Design review of a minibinder against bacterial acyl carrier protein

The target is bacterial acyl carrier protein: MEPFERELLELICTTCNFDDVEMDKIDRHAPLIGPESPLGADSLDALEIAVTIQREYGVRMDSENTSRTVLQSLATLAQYVDSNRAH

Starting binder: SSPEEDARARRQLKAILKQLVEIHDEGEAAGEKPDEKKVEALRAELNAMDQSISGVQLLMERINLMLEFPFSDDPEIAQIVAETINVARDFM

Predicted structure:
Amino acid sequence: MEPFERELLELICTTCNFDDVEMDKIDRHAPLIGPESPLGADSLDALEIAVTIQREYGVRMDSENTSRTVLQSLATLAQYVDSNRAH
Amino acid sequence: SSPEEDARARRQLKAILKQLVEIHDEGEAAGEKPDEKKVEALRAELNAMDQSISGVQLLMERINLMLEFPFSDDPEIAQIVAETINVARDFM
Repeated sequence: MEPFERELLELICTTCNFDDVEMDKIDRHAPLIGPESPLGADSLDALEIAVTIQREYGVRMDSENTSRTVLQSLATLAQYVDSNRAH
Repeated sequence: SSPEEDARARRQLKAILKQLVEIHDEGEAAGEKPDEKKVEALRAELNAMDQSISGVQLLMERINLMLEFPFSDDPEIAQIVAETINVARDFM
């Protein structure tokens, strides 16, 4: 797991109250949202993640970078946020 | 707030958000803006909720913005509303 992916996972778990997550066991390519998500994140969690990402990094999803594509996995989210945030 | 209070509030917010998406989908299908009376009813429902439940405050703030300004001329607010609807639609 890359360092920024771990940073994002920690932020998500804190914000969405996912307790007792074993960070090193999370598959970076697993579905982030939905019934097969290792976090069990639902539609409200997806919204909370999107709002949190905008607040923390100033990054928005849009018609070309939809939430379905960006929130597919921890890896896709991390790549999108890192590529679009201010440095 | 307790885990039980948080869970109850989340269920109510999820139901409100689902209805809000449905209202927006109905307007889009008809080529019209969302039905203002239905939006006002959802706003009243949200306002009746306990506003002090800490486990859902961020979500309540975002959903309240959507219900208070469904037709804003401010392009930034209009964009926030559209983005929120799209996220909800993608994962409901």

Every structure and every change in binding described here is computed, not measured.

1. R10F replaces a binder helix 1 arginine that forms salt bridges with target D42, D45 and E48 and rests against L44. Assessed against the target, the variant shows a large predicted loss in affinity. The complex cannot be modelled reliably, so the new contacts are unknown, but this acidic patch likely needs a positive partner.

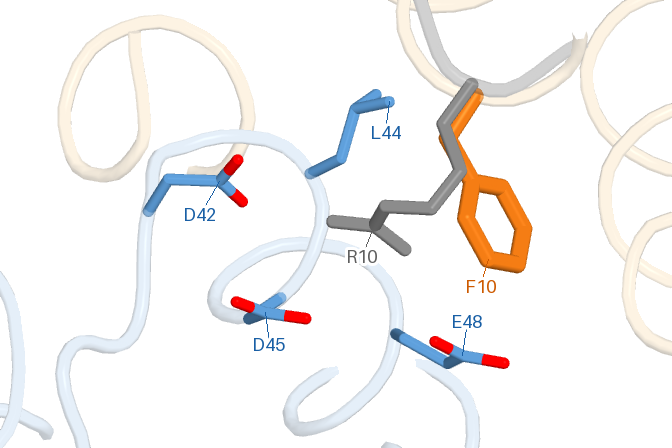
R10F laid onto the earlier design's pose, with the old side chain gray, the new one orange and target D42, L44, D45 and E48 blue. These views use one predicted model apiece and draw its polar contacts as dashes; a bond that most other predictions lack is treated as absent in the text.

2. F91S changes a helix 4 phenylalanine that sits among target I33, S43, A46, S67, R68 and L71. Modelled in the complex, the variant is seemingly a weaker binder than the starting design. Serine reaches only target S43, probably leaving a partly hydrophobic pocket empty.

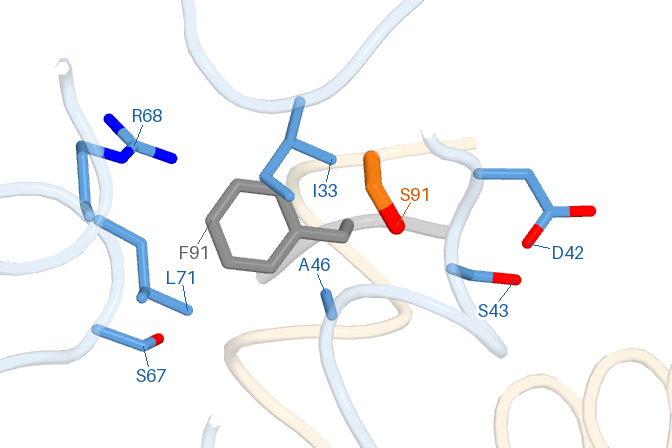
F91S with target I33, S43, A46, S67, R68 and L71.

3. R10I puts isoleucine in place of the arginine paired with target D42, D45 and E48. For this variant, predicted binding deteriorates sharply. Again no dependable pose emerges. Aromatic and branched replacements fare alike, which points to the lost charge as the cause.

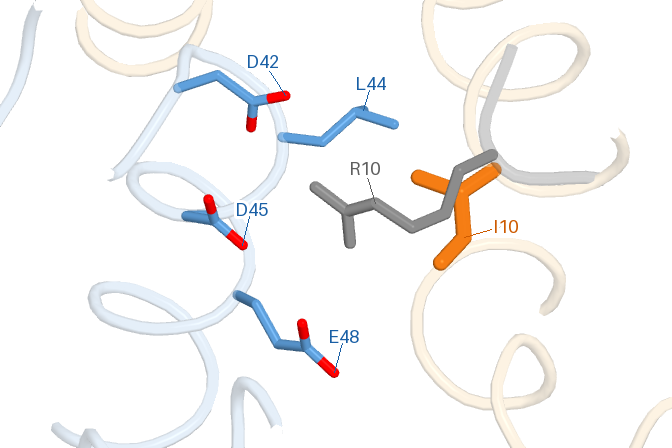
R10I laid onto the earlier design's pose, with target D42, L44, D45 and E48.

4. F69H alters a binder loop residue that has no consistent contact with the target. Engineered into the starting design, the mutation is predicted to tighten binding greatly, and this variant becomes the current lead. Histidine makes no lasting contact either, so the contacts do not explain the gain.

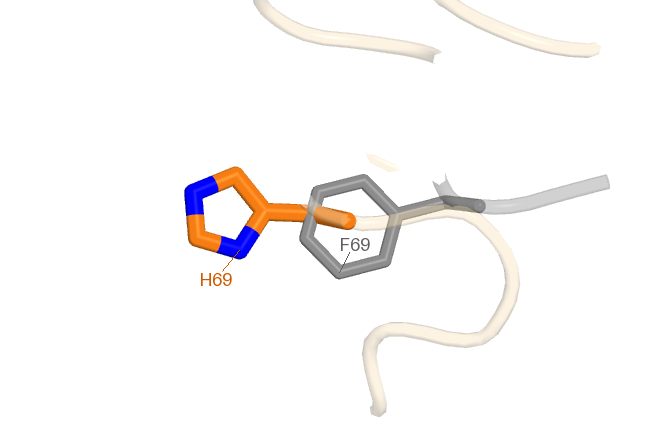
F69H, with no target residue close enough to draw.

5. S54E replaces a loop serine that hydrogen bonds to target N17. The variant shows a computed loss in affinity relative to the current lead. Glutamate finds no stable partner, and may be too long to reproduce the serine's bond or poorly suited to an acidic target.

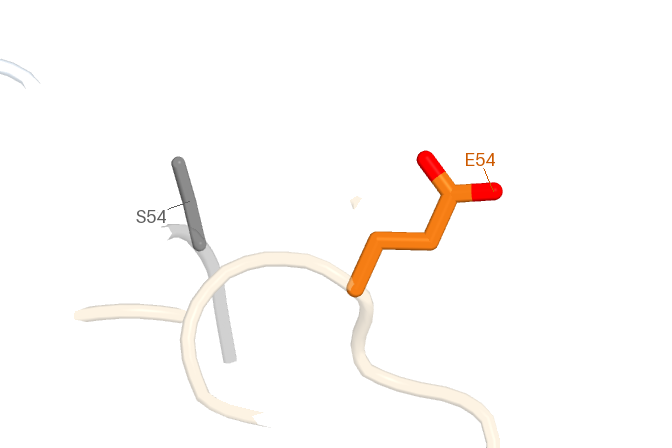
S54E, with the old binder laid onto the new pose and no target residue near enough to show.

6. D90N changes a helix 4 aspartate that hydrogen bonds to target S67 and lies against R68, bonding to it through the binder's backbone. Modelled with the target, the variant is seemingly a stronger binder, and D90N joins F69H in the current lead. Asparagine hydrogen bonds to target S67, R68 and the E64 backbone, while binder E83 and N86 gain bonds to the backbone of target M61 and D62, respectively. An amide both donates and accepts hydrogen bonds, which likely suits this stretch of the target.

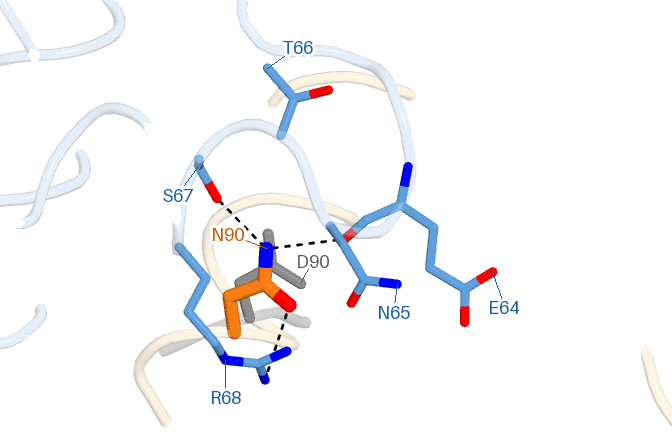
D90N with target E64, N65, T66, S67 and R68.

7. T84E replaces a helix 4 threonine that only grazes target L47. For this variant, predicted binding deteriorates. Glutamate presses against L47, but binder L13 and V56 lose target L44, and binder S54 loses its bond to target N17. A charge beside a hydrophobic side chain is plausibly unfavorable.

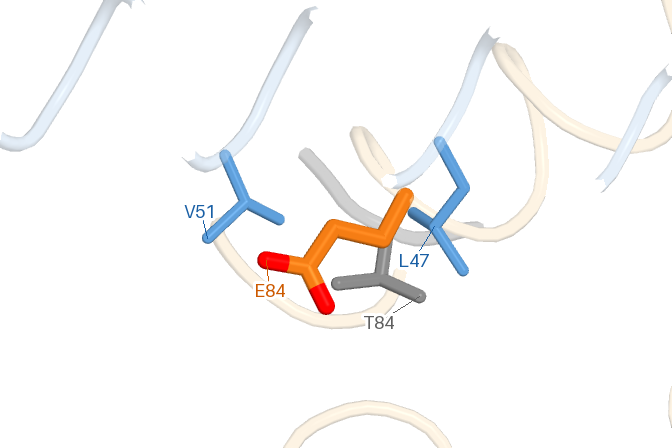
T84E with target L47 and V51.

8. K18A shortens a helix 1 lysine with no persistent target contact. Built into the current lead, the mutation is expected to leave binding about the same, and it is not kept. Alanine also stays clear of the target, suggesting that this side chain contributes little.

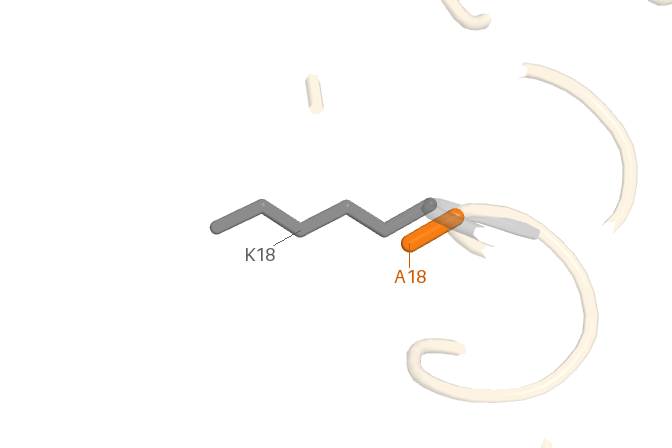
K18A, with no target residue within drawing range.

9. L58M changes a helix 3 leucine that lies against target E48, V51, T52 and R55 and bonds to E48 through its own backbone. The variant shows essentially no change in predicted affinity and is not carried forward. Methionine retains all of these contacts except T52, so it appears to be an adequate hydrophobic substitute.

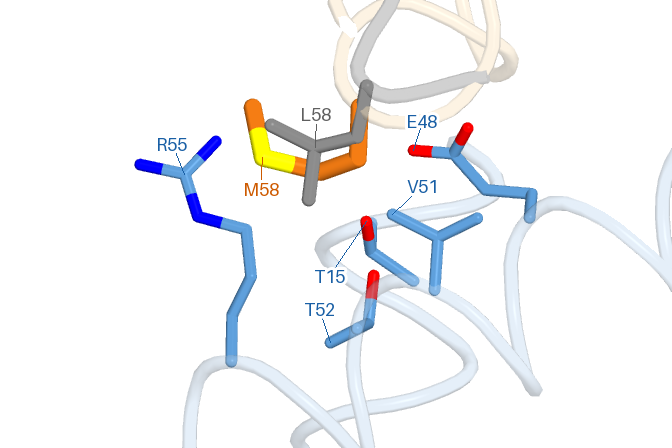
L58M with target T15, E48, V51, T52 and R55.

10. M92E replaces the binder's C-terminal methionine, which rests on target S43. In the modelled complex, the variant is seemingly a much weaker binder. Glutamate hardly reaches S43, and binder L13, V56 and S54 lose their contacts with target L44 and N17. Repulsion from nearby target D42 and D45 may add to the cost of lost packing.

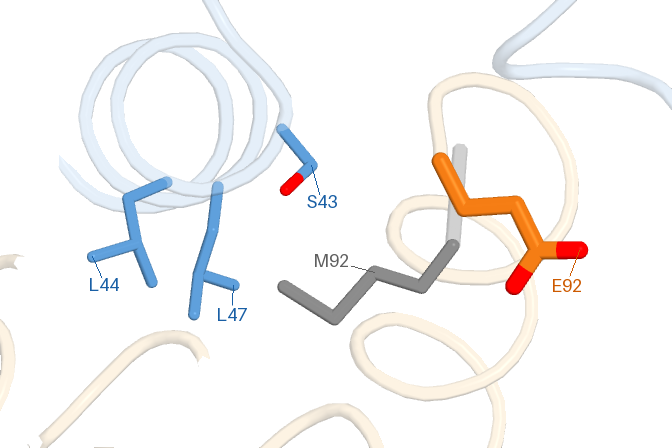
M92E with target S43, L44 and L47.

11. E45Q neutralizes a binder helix 2 glutamate that makes no regular contact with the target. For this variant, computed binding deteriorates. Glutamine makes none either. Contacts shift elsewhere, including loss of the bond from the binder's L58 backbone to target E48, but nothing at the mutated site explains the result.

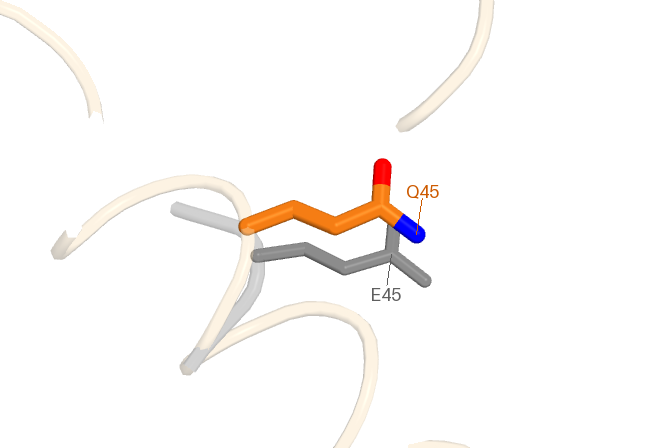
E45Q, with no target residue near enough to draw.

12. L17N changes a helix 1 leucine in glancing contact with target L44 and L47. Introduced into the current lead, the mutation is predicted to loosen binding greatly. Asparagine touches the same pair just as lightly, while binder S54, V56 and L58 lose contacts. The leucine may support the binder's fold or shield the hydrophobic interface in a way a polar amide cannot.

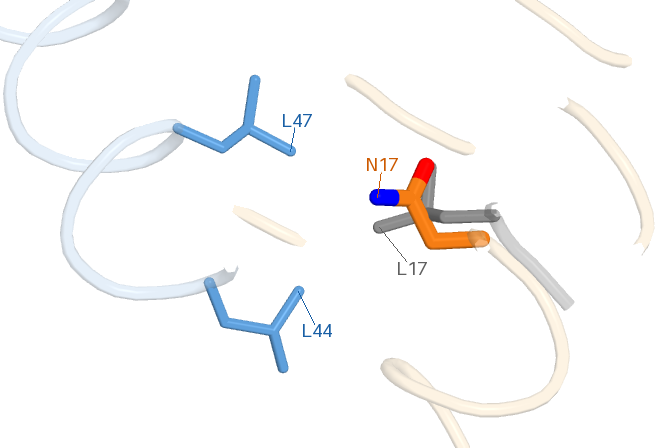
L17N with target L44 and L47.

13. N86H replaces a helix 4 asparagine that hydrogen bonds to the backbone of target D62. The variant shows about the same computed affinity, so N86 stays. Histidine touches target D62, N65 and S67 and hydrogen bonds to S67 and the M61 backbone. These gains may be offset by losing the original bond and the one from binder N90 to target E64.

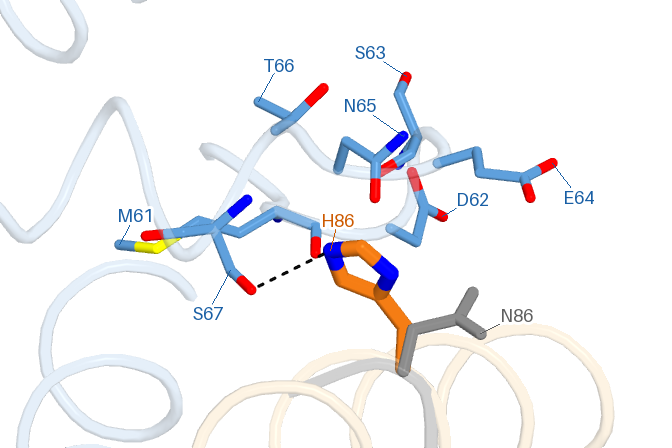
N86H with the target stretch from M61 to S67.

14. L59M changes a helix 3 leucine that nestles against target L44 and L47, with its backbone bonded to target E48. Modelled in the complex, the variant is seemingly a far weaker binder. Methionine touches target L44, L47, E48 and V51, but neighboring binder residues S54, V56 and L58 lose contacts. The longer side chain may disturb how this segment seats.

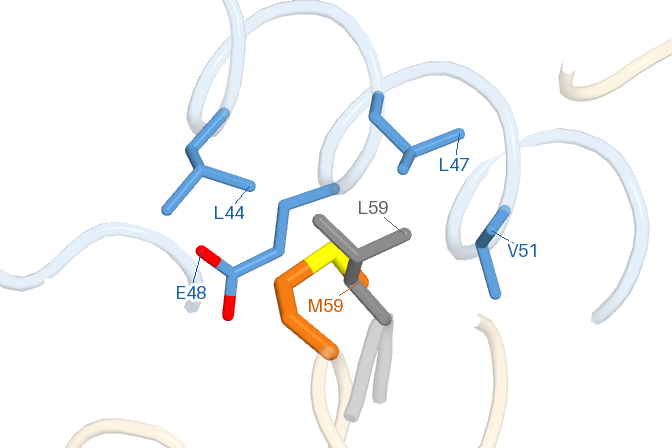
L59M with target L44, L47, E48 and V51.

15. L58V shortens the leucine that spans target E48, V51, T52 and R55. For this variant, binding is expected to deteriorate. Valine keeps E48 and V51 but reaches neither T52 nor R55. Since methionine is tolerated without T52, reach toward R55 may be what matters, along with valine's poorer fit to a helix.

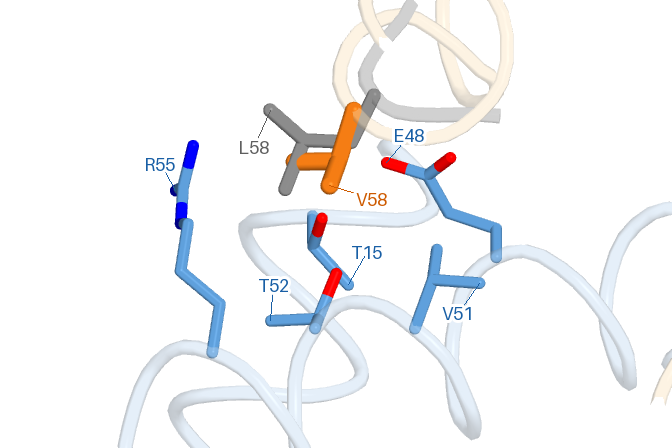
L58V with target T15, E48, V51, T52 and R55.

16. E83Y replaces a helix 4 glutamate that forms a salt bridge with target R60, touches D62 and hydrogen bonds to the M61 backbone. Engineered into the current lead, the mutation is predicted to roughly preserve binding, and it is not adopted. Tyrosine bonds to the backbone of target A50 and M61 and also lies against V51, Q54, R60 and D62. This probably compensates for losing both the R60 salt bridge and the one between binder K14 and target D42.

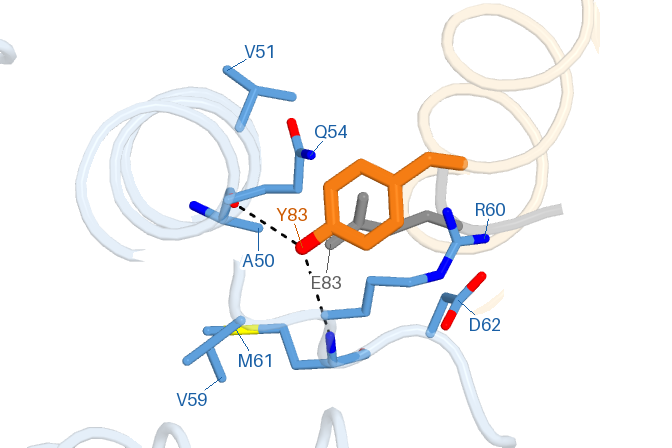
E83Y with target A50, V51, Q54, R60, M61 and D62.

17. E83F puts phenylalanine in place of the same glutamate, the partner of target R60, M61 and D62. Against the target, the variant shows a large predicted loss in affinity. The ring touches only target A50 and M61, with no hydrogen bonds. It differs from tyrosine by just a hydroxyl, so this position likely needs a polar tip that can bond to the target backbone.

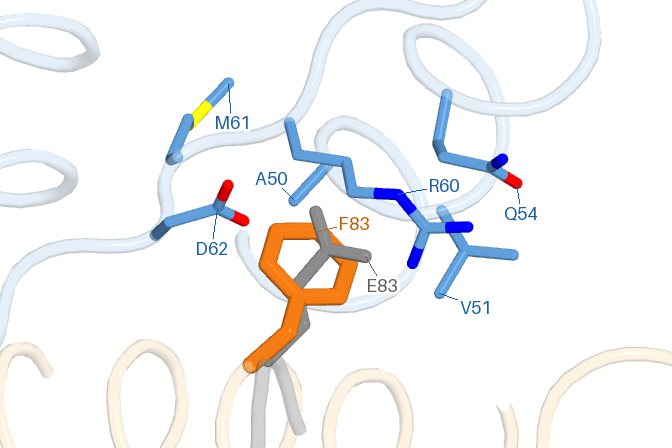
E83F with target A50, V51, Q54, R60, M61 and D62.

18. R62S changes a helix 3 arginine that covers target V51, hydrogen bonds to Q54 and sits near the like charge of R60. Modelled with the target, the variant is seemingly a much weaker binder. Serine only brushes V51 and makes no bond to Q54. The arginine's reach and bonding apparently outweigh any repulsion.

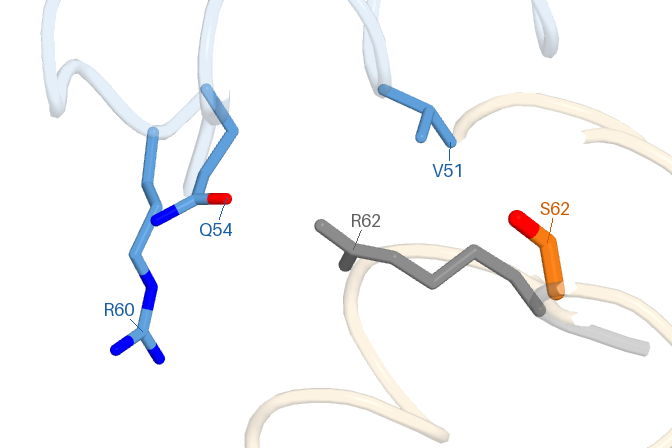
R62S with target V51, Q54 and R60.

19. L59H replaces the leucine seated against target L44 and L47 and bonded through its backbone to E48. For this variant, predicted binding deteriorates severely. Histidine keeps only L44, and binder S54, V56 and L58 lose contacts, although binder R62 gains a salt bridge with target E48. Together with L59M, this suggests that the site needs both leucine's shape and its nonpolar character.

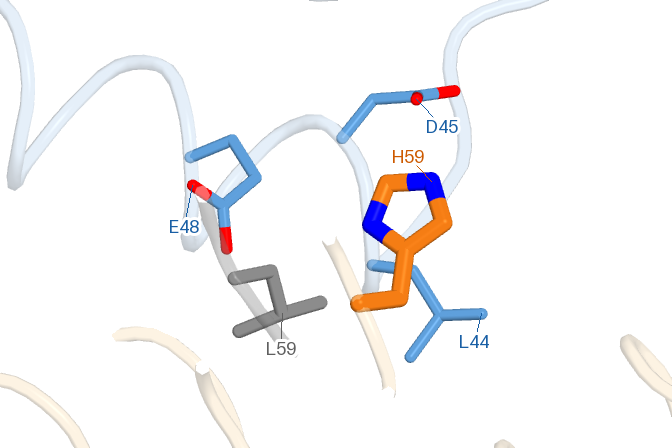
L59H, with the old binder laid onto the new pose and target L44, D45 and E48 shown.

The best design is F69H+D90N, predicted to bind far better than the starting binder, with a confidently modelled interface: SSPEEDARARRQLKAILKQLVEIHDEGEAAGEKPDEKKVEALRAELNAMDQSISGVQLLMERINLMLEHPFSDDPEIAQIVAETINVARNFM

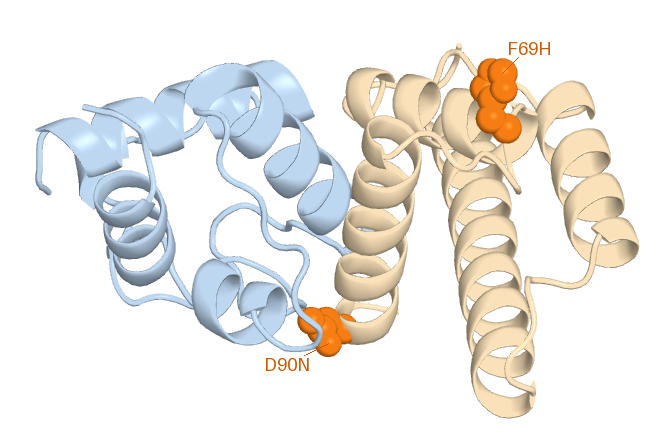
The final complex, with the target pale blue, the binder pale orange and the side chains changed by F69H+D90N as orange spheres.

The predictions favor a binder that brings positive charge to the target's acidic patch and nonpolar side chains to the helix face beside it. Binder R10 pairs with target D42 and D45, and binder K14 also engages D42. Target L44 and L47 are best served by leucine at binder position 59, with L17 retained nearby. Binder position 58 takes leucine or methionine, both long enough to reach target R55, and position 62 favors arginine across target V51 and Q54.

Along binder helix 4, the predictions favor hydrogen bonds to the backbone of the target's R60 to N65 loop: glutamate or tyrosine at 83, asparagine or histidine at 86, and asparagine over aspartate at 90. Binder F91 fills the pocket near target I33 and L71, and binder M92 covers target S43. Histidine is strongly favored over phenylalanine at binder position 69, for reasons the contacts do not reveal.

The binder changes predicted to cost affinity are hydrophobic replacements for R10, glutamate at 54, 84 or 92, smaller side chains at 58, 62 or 91, asparagine at 17, methionine or histidine at 59, and a ring with no polar tip at 83. Positions without target contacts also deserve care, since K18A is modelled as neutral but E45Q as a loss.